# Designing a minibinder for the DNA-binding protein YwzG

Target, YwzG: MSQQEMLKGNTETLLLSLLLLEPMYGYQIVKEINTRSSGYFDFKEGTLYPALHRMERDGLIEGRWQNTPGGMRRRYYYITLKGRFVLTDRQAEWQRFSRAMNSVIARSTVQPEG

Starting binder: MSRRRRSPRYQRALREAFREPMKGSPRAEELLRRAGGENLEALIVEAWKEFSPEQKARFKAAVEEIEAQ

Modelled complex:
Amino acid sequence: MSQQEMLKGNTETLLLSLLLLEPMYGYQIVKEINTRSSGYFDFKEGTLYPALHRMERDGLIEGRWQNTPGGMRRRYYYITLKGRFVLTDRQAEWQRFSRAMNSVIARSTVQPEG
Amino acid sequence: MSRRRRSPRYQRALREAFREPMKGSPRAEELLRRAGGENLEALIVEAWKEFSPEQKARFKAAVEEIEAQ
């Protein structure tokens, strides 16, 4: 519910962040997000693949068919240079937002100097 | 699975496209002279943070043209 609304607003950023580490196929992406968020994000297939299609259309990622180590063919997604620009801008926006939020929240709970 | 390798033609095109928004910046031109092919994209991403919205739009369009070829 609340996590799903947050996920909607941040799907591109999460996907680009993972693909910056290495190329991945769809199932791998779902697994990595779940693991890294300790289950906070629960990607559904109905959310993942439409987002991947939009990102491919917009030139942020590129899909290629490749064999996995087990010999299965999977569509691996690669971040493009344009995708790296978008991720960079989104990370900067997030850091500004986080600093602003923490400044307000910390004003309410300023720690004493020891 | 190997990383995508960039051709010298692609790298040359990126350098040319990047030079325009950084024209007149001695630091950016020095960084370009020192950059090897493998770290060119990383340097471009760092410089991207300093581009104006107009520079970002123009450079992004140039990159799209290069990658469409």

Every structure and outcome here is a computed prediction, and none comes from a binding experiment.

## K60Y

Problem: Lys60, in binder helix 4, packs against the target's Lys82. What happens with K60Y?

Solution: The mutant ranks worse than the starting design and has no reliable predicted pose. A rigid ring may fit beside the target's Lys82 less easily than a flexible chain.

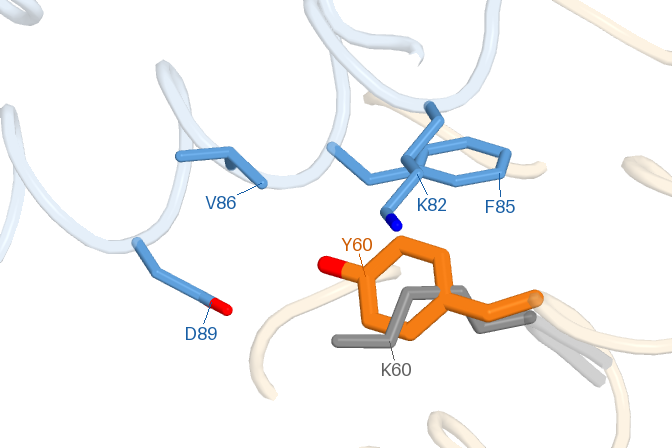
K60Y near the target's Lys82, Phe85, Val86 and Asp89, with the old side chain gray, the new one orange and target residues blue. Here and below, any dashes link polar atoms that lie close in one sampled model; the discussion ignores those that don't recur across predictions.

## L14A

Problem: Leu14, in binder helix 1, rests on the target's Leu81. How does L14A fare?

Solution: It underperforms badly in silico, and its placement is uncertain. Alanine is probably too short to preserve the hydrophobic contact between the leucines.

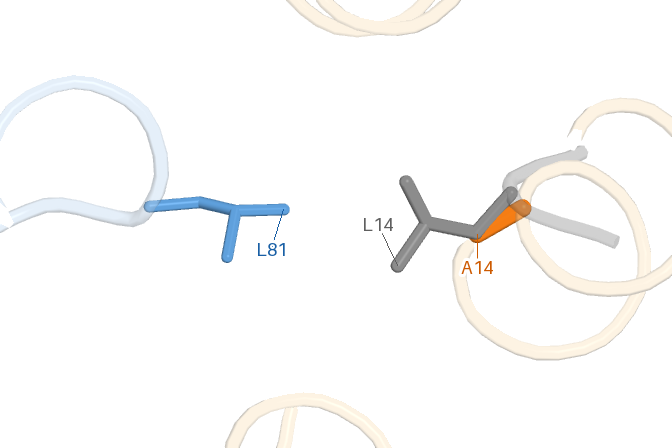
L14A beside the target's Leu81.

## E41Y

Problem: Glu41, in binder helix 3, also packs against the target's Leu81. What does E41Y do?

Solution: The calculation strongly disfavors it and settles on no dependable pose. Tyrosine adds bulk and removes a negative charge near the target's Arg84, and either could hurt.

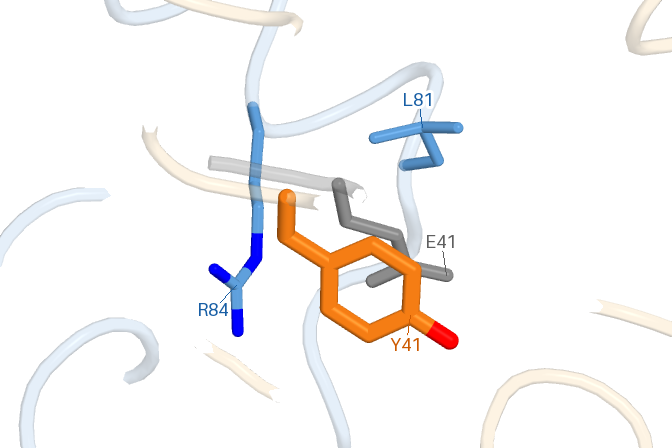
E41Y with the target's Leu81 and Arg84.

## R4K and E41R

Problem: The binder's loop residue Arg4 lies near a like charge, the target's Arg64, while binder Glu41 touches the target's Leu81. How do R4K and E41R perform together?

Solution: The pair ranks far worse, with no trustworthy pose. Position 4 stays positive, and position 41 turns positive near the target's Arg84. Repulsion is plausible, but the substitutions' effects cannot be separated.

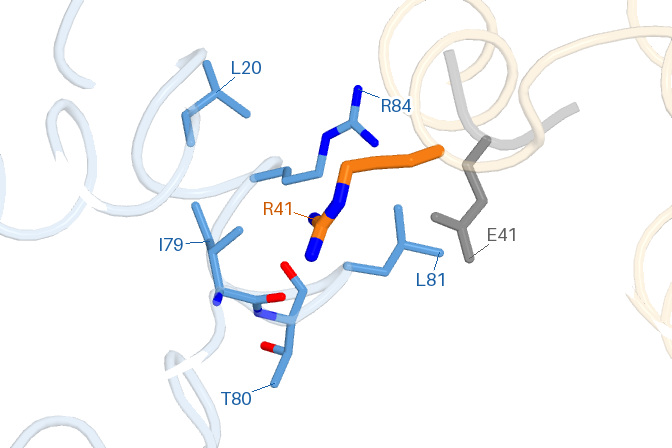
E41R laid onto the earlier pose, near the target's Leu20, Leu81 and Arg84.

## E41G

Problem: What if E41G removes the binder side chain that meets the target's Leu81?

Solution: This mutant also falls far behind in silico and cannot be placed reliably. Excess bulk therefore cannot explain every loss here. All the replacements give up glutamate's negative charge, and glycine may also loosen the helix.

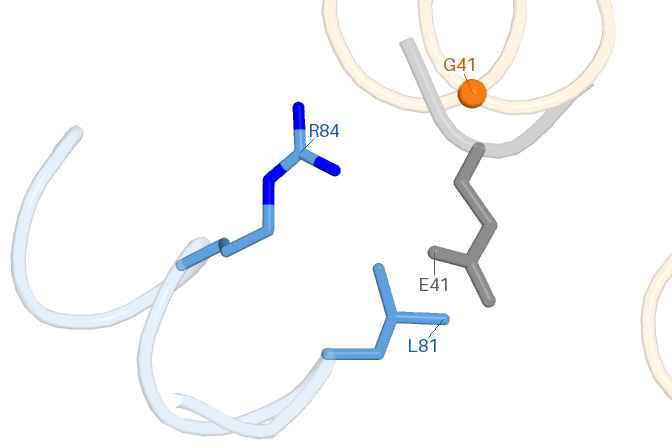
E41G laid onto the earlier pose, with the target's Leu81 and Arg84.

## M1I and E67A

Problem: Met1, in the binder's opening loop, packs against the target's Gln66 and Tyr78, and Glu67 in binder helix 4 grazes the target's Leu81. What comes of combining M1I and E67A?

Solution: The mutant ranks better and becomes the best design so far, so both substitutions carry forward. Ile1 touches the target's Tyr78 but not Gln66, and Ala67 makes no lasting target contact. Isoleucine may suit the aromatic ring, or removing a charge near leucine may help, but neither can be credited alone.

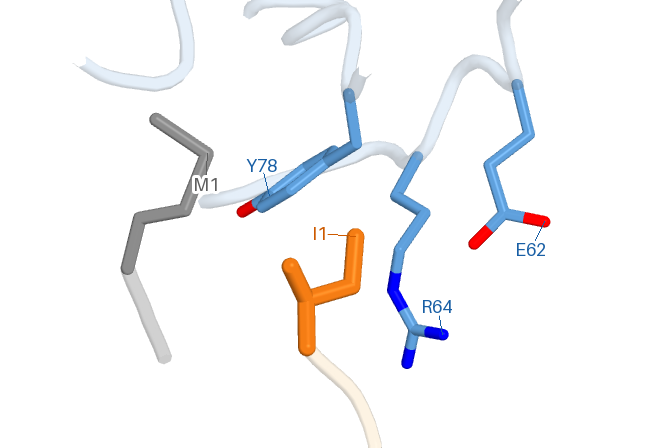
M1I, with the old binder laid onto the new pose, near the target's Glu62, Arg64 and Tyr78.

## P26E and E64D

Problem: Pro26, in binder helix 2, has no regular target contact, while Glu64 in helix 4 packs against the target's Lys82 and forms a salt bridge with it. How do P26E and E64D fare?

Solution: Together they rank far worse than the best design so far, leaving the pose unresolved. Losing proline could alter the binder's fold, and a shorter acid could shift the salt bridge. This mutant alone cannot distinguish the two.

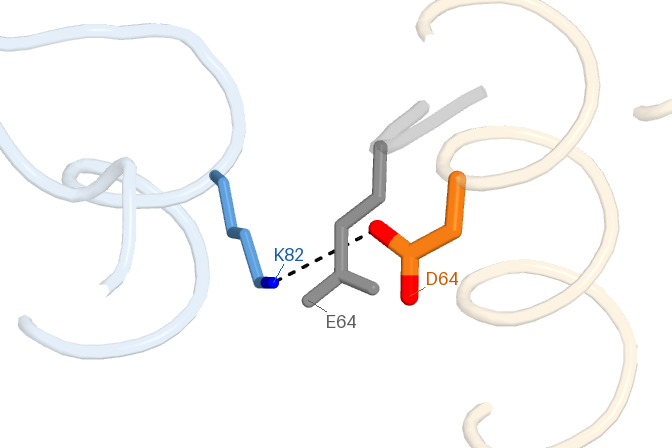
E64D beside the target's Lys82.

## F18I and K49I

Problem: Phe18 in binder helix 1 contacts the target's Phe85, and Lys49 in helix 3 contacts the target's Thr88. What is the effect of F18I with K49I?

Solution: The pair is heavily disfavored by the calculation, and no convincing pose emerges. It gives up both an aromatic contact and a long, flexible side chain, so either loss could be responsible.

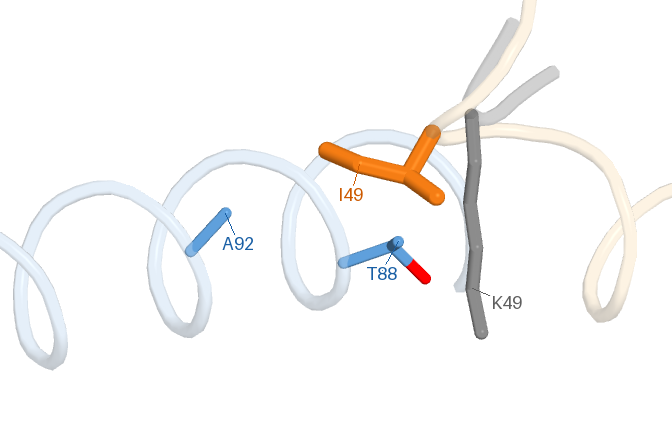
K49I near the target's Thr88 and Ala92.

## E41Y with Ile1 and Ala67 in place

Problem: Binder Glu41 still packs against the target's Leu81. How does E41Y behave in the updated design?

Solution: Again it ranks far worse and lacks a dependable pose. The same result in both backgrounds suggests a local need for glutamate.

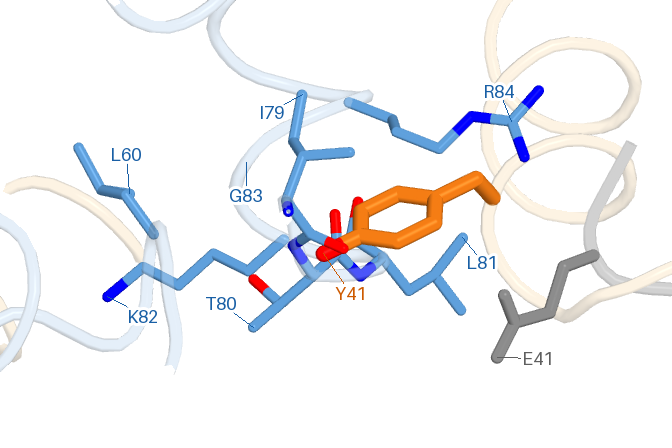
E41Y laid onto the earlier pose, among target residues including Ile79, Leu81 and Arg84.

## Y10M

Problem: Tyr10, in binder helix 1, only brushes the target's Leu81. What follows from Y10M?

Solution: The mutant underperforms by a wide margin in silico, and its position on the target is unclear. So light a contact does not explain the loss, though the ring may support the binder's own fold.

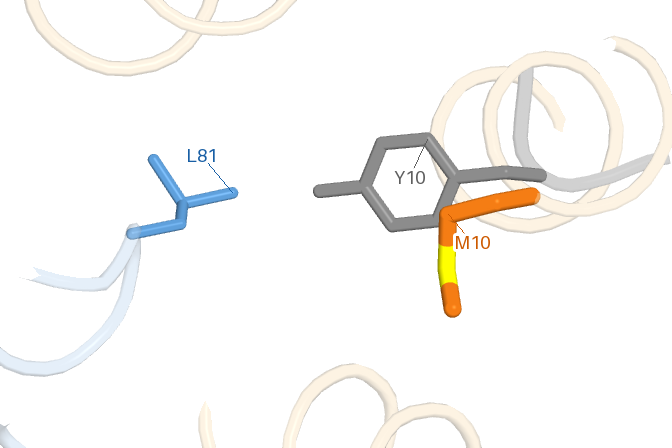
Y10M laid onto the earlier pose, beside the target's Leu81.

## E64D

Problem: Binder Glu64 packs against the target's Lys82 and pairs with its charge. What does E64D do by itself?

Solution: It outperforms the best design so far in silico and is carried forward. Asp64 retains both the packing and the salt bridge. Elsewhere, binder Glu38 and Glu41 gain salt bridges to the target's Arg84 and binder Ile44 reaches the target's Leu81, while binder Ile1 leaves the target's Tyr78.

The shorter acid may let the binder settle more favorably against this target helix. The result also points to P26E, alone or in combination, as the liability in the earlier pair.

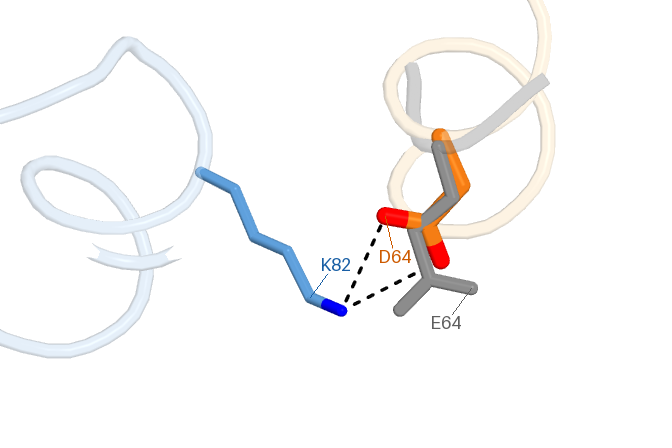
E64D with the target's Lys82.

## K49V

Problem: Binder Lys49 lies against the target's Thr88. How does K49V compare?

Solution: It ranks worse. Val49 hardly reaches Thr88, and the binder's Glu38 and Glu41 lose their salt bridges to the target's Arg84. Binder Phe59 takes over from Phe18 against the target's Phe85. Valine probably lacks the reach and flexibility that lysine offers here.

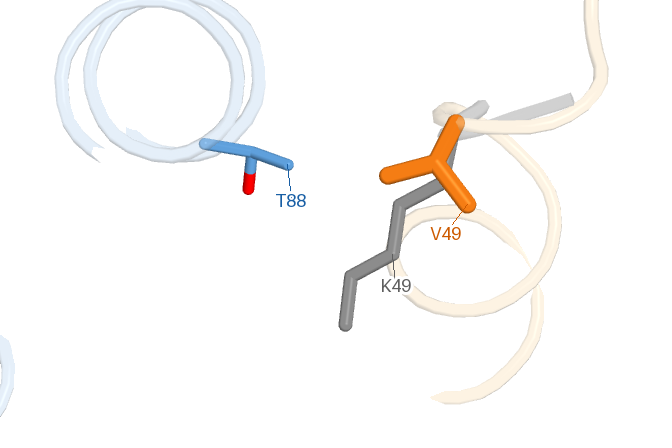
K49V beside the target's Thr88.

## K49F

Problem: What if K49F puts a ring where binder Lys49 meets the target's Thr88?

Solution: The calculation disfavors it sharply and finds no reliable pose. Size alone evidently does not replace lysine. Isoleucine, valine and phenylalanine all lack its flexibility and positive charge, which may suit this polar spot near the target's Asp89.

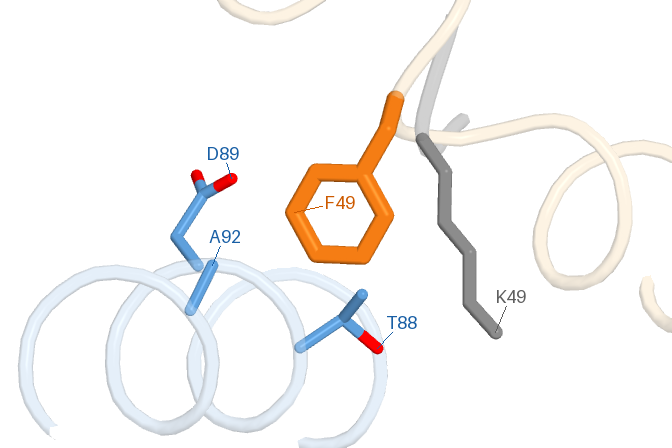
K49F near the target's Thr88, Asp89 and Ala92.

## W48M

Problem: Trp48, in binder helix 3, packs against the target's Phe85, Thr88 and Asp89, and hydrogen-bonds to Asp89 and the backbone of Phe85. How does W48M fare?

Solution: This mutant ranks far worse, with its pose left in doubt. Methionine is hydrophobic but has neither tryptophan's broad face nor its ring NH, so it probably sacrifices packing and hydrogen bonding together.

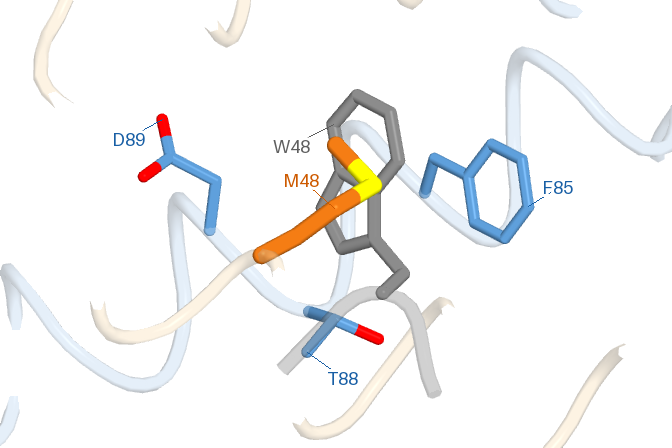
W48M with the target's Phe85, Thr88 and Asp89.

## P21E

Problem: Pro21, in binder helix 1, makes no consistent contact with the target. What does P21E change?

Solution: The calculation favors it, making it the best design so far. Glu21 also stays clear of the target, but contacts shift elsewhere. Binder Arg4 now packs against the target's Tyr78, and binder Arg6 forms a salt bridge with the target's Glu62.

Binder Phe59 replaces Phe18 against the target's Phe85, while binder Glu38 and Ile44 lose touch with the target's Arg84 and Leu81, respectively. The benefit is presumably indirect, perhaps because removing proline relaxes helix 1.

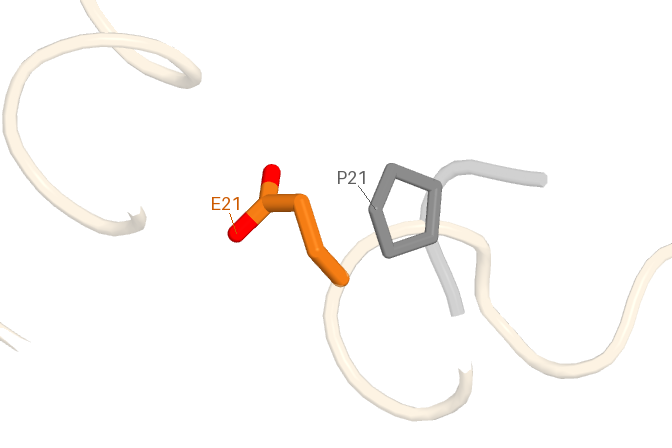
P21E, with no target residue near enough to be drawn.

## R6V

Problem: Arg6, in the binder's opening loop, forms a salt bridge with the target's Glu62. What is the result of R6V?

Solution: The ranking is essentially unchanged, and Arg6 is retained. Val6 makes no persistent target contact, so the salt bridge appears dispensable, perhaps because binder Arg4 also pairs with Glu62.

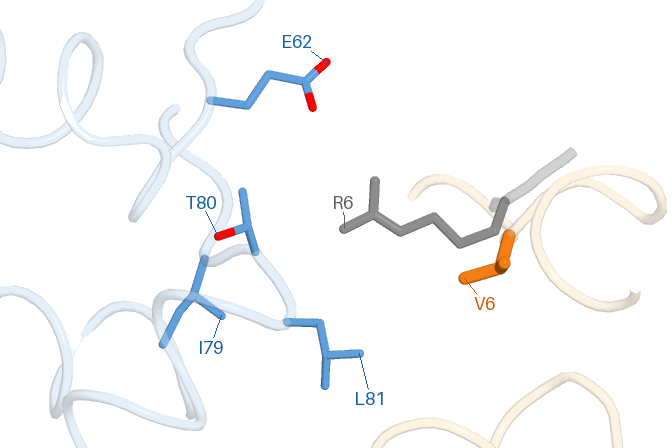
R6V near the target's Glu62, Ile79, Thr80 and Leu81.

## The resulting design

The best design overall carries M1I, P21E, E64D and E67A. It ranks far better than the starting binder, and its interface is predicted with confidence.

Final binder: ISRRRRSPRYQRALREAFREEMKGSPRAEELLRRAGGENLEALIVEAWKEFSPEQKARFKAAVDEIAAQ

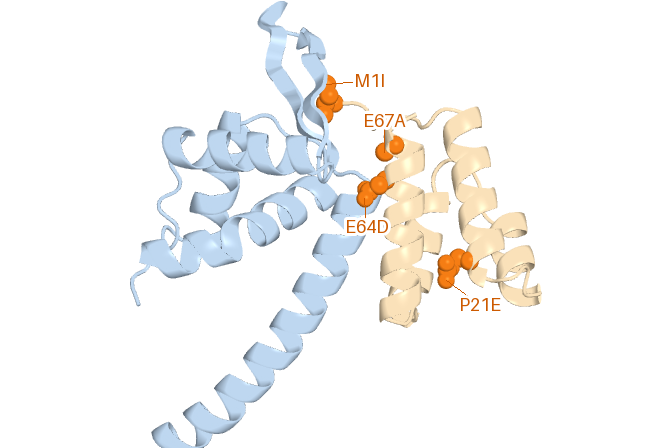
The whole final complex, with the target pale blue, the binder pale orange and side chains that differ from the start as orange spheres.

## What YwzG wants from a binder

The predictions favor a hydrophobic center covering the target's helical Leu81 and Phe85. Binder Leu14 meets Leu81, Ile44, Val45 and Phe59 meet Phe85, and Val63 touches both. Position 48 calls for tryptophan, which combines broad packing with a hydrogen bond to the target's Asp89.

Around that center, the calculation favors complementary charges: binder Glu41 against the target's Arg84, Asp64 against its Lys82, and Lys56 against its Asp89. Flexible lysines at binder positions 49 and 60 are preferred over the replacements tried.

The binder's opening loop extends the modelled interface. Its Ile1 packs against the target's Pro23, Gln66 and Tyr76, its Arg3 hydrogen-bonds to the backbone of the target's Leu21, and its Arg4 contacts the target's Glu62, Arg64 and Tyr78. Binder position 6 tolerates valine.

The predictions argue against trimming binder Leu14 or Trp48, replacing Glu41, or putting rings at positions 49 and 60. Binder residues with little or no target contact also deserve care: the calculation favors keeping Tyr10 and probably Pro26, yet prefers glutamate to proline at position 21.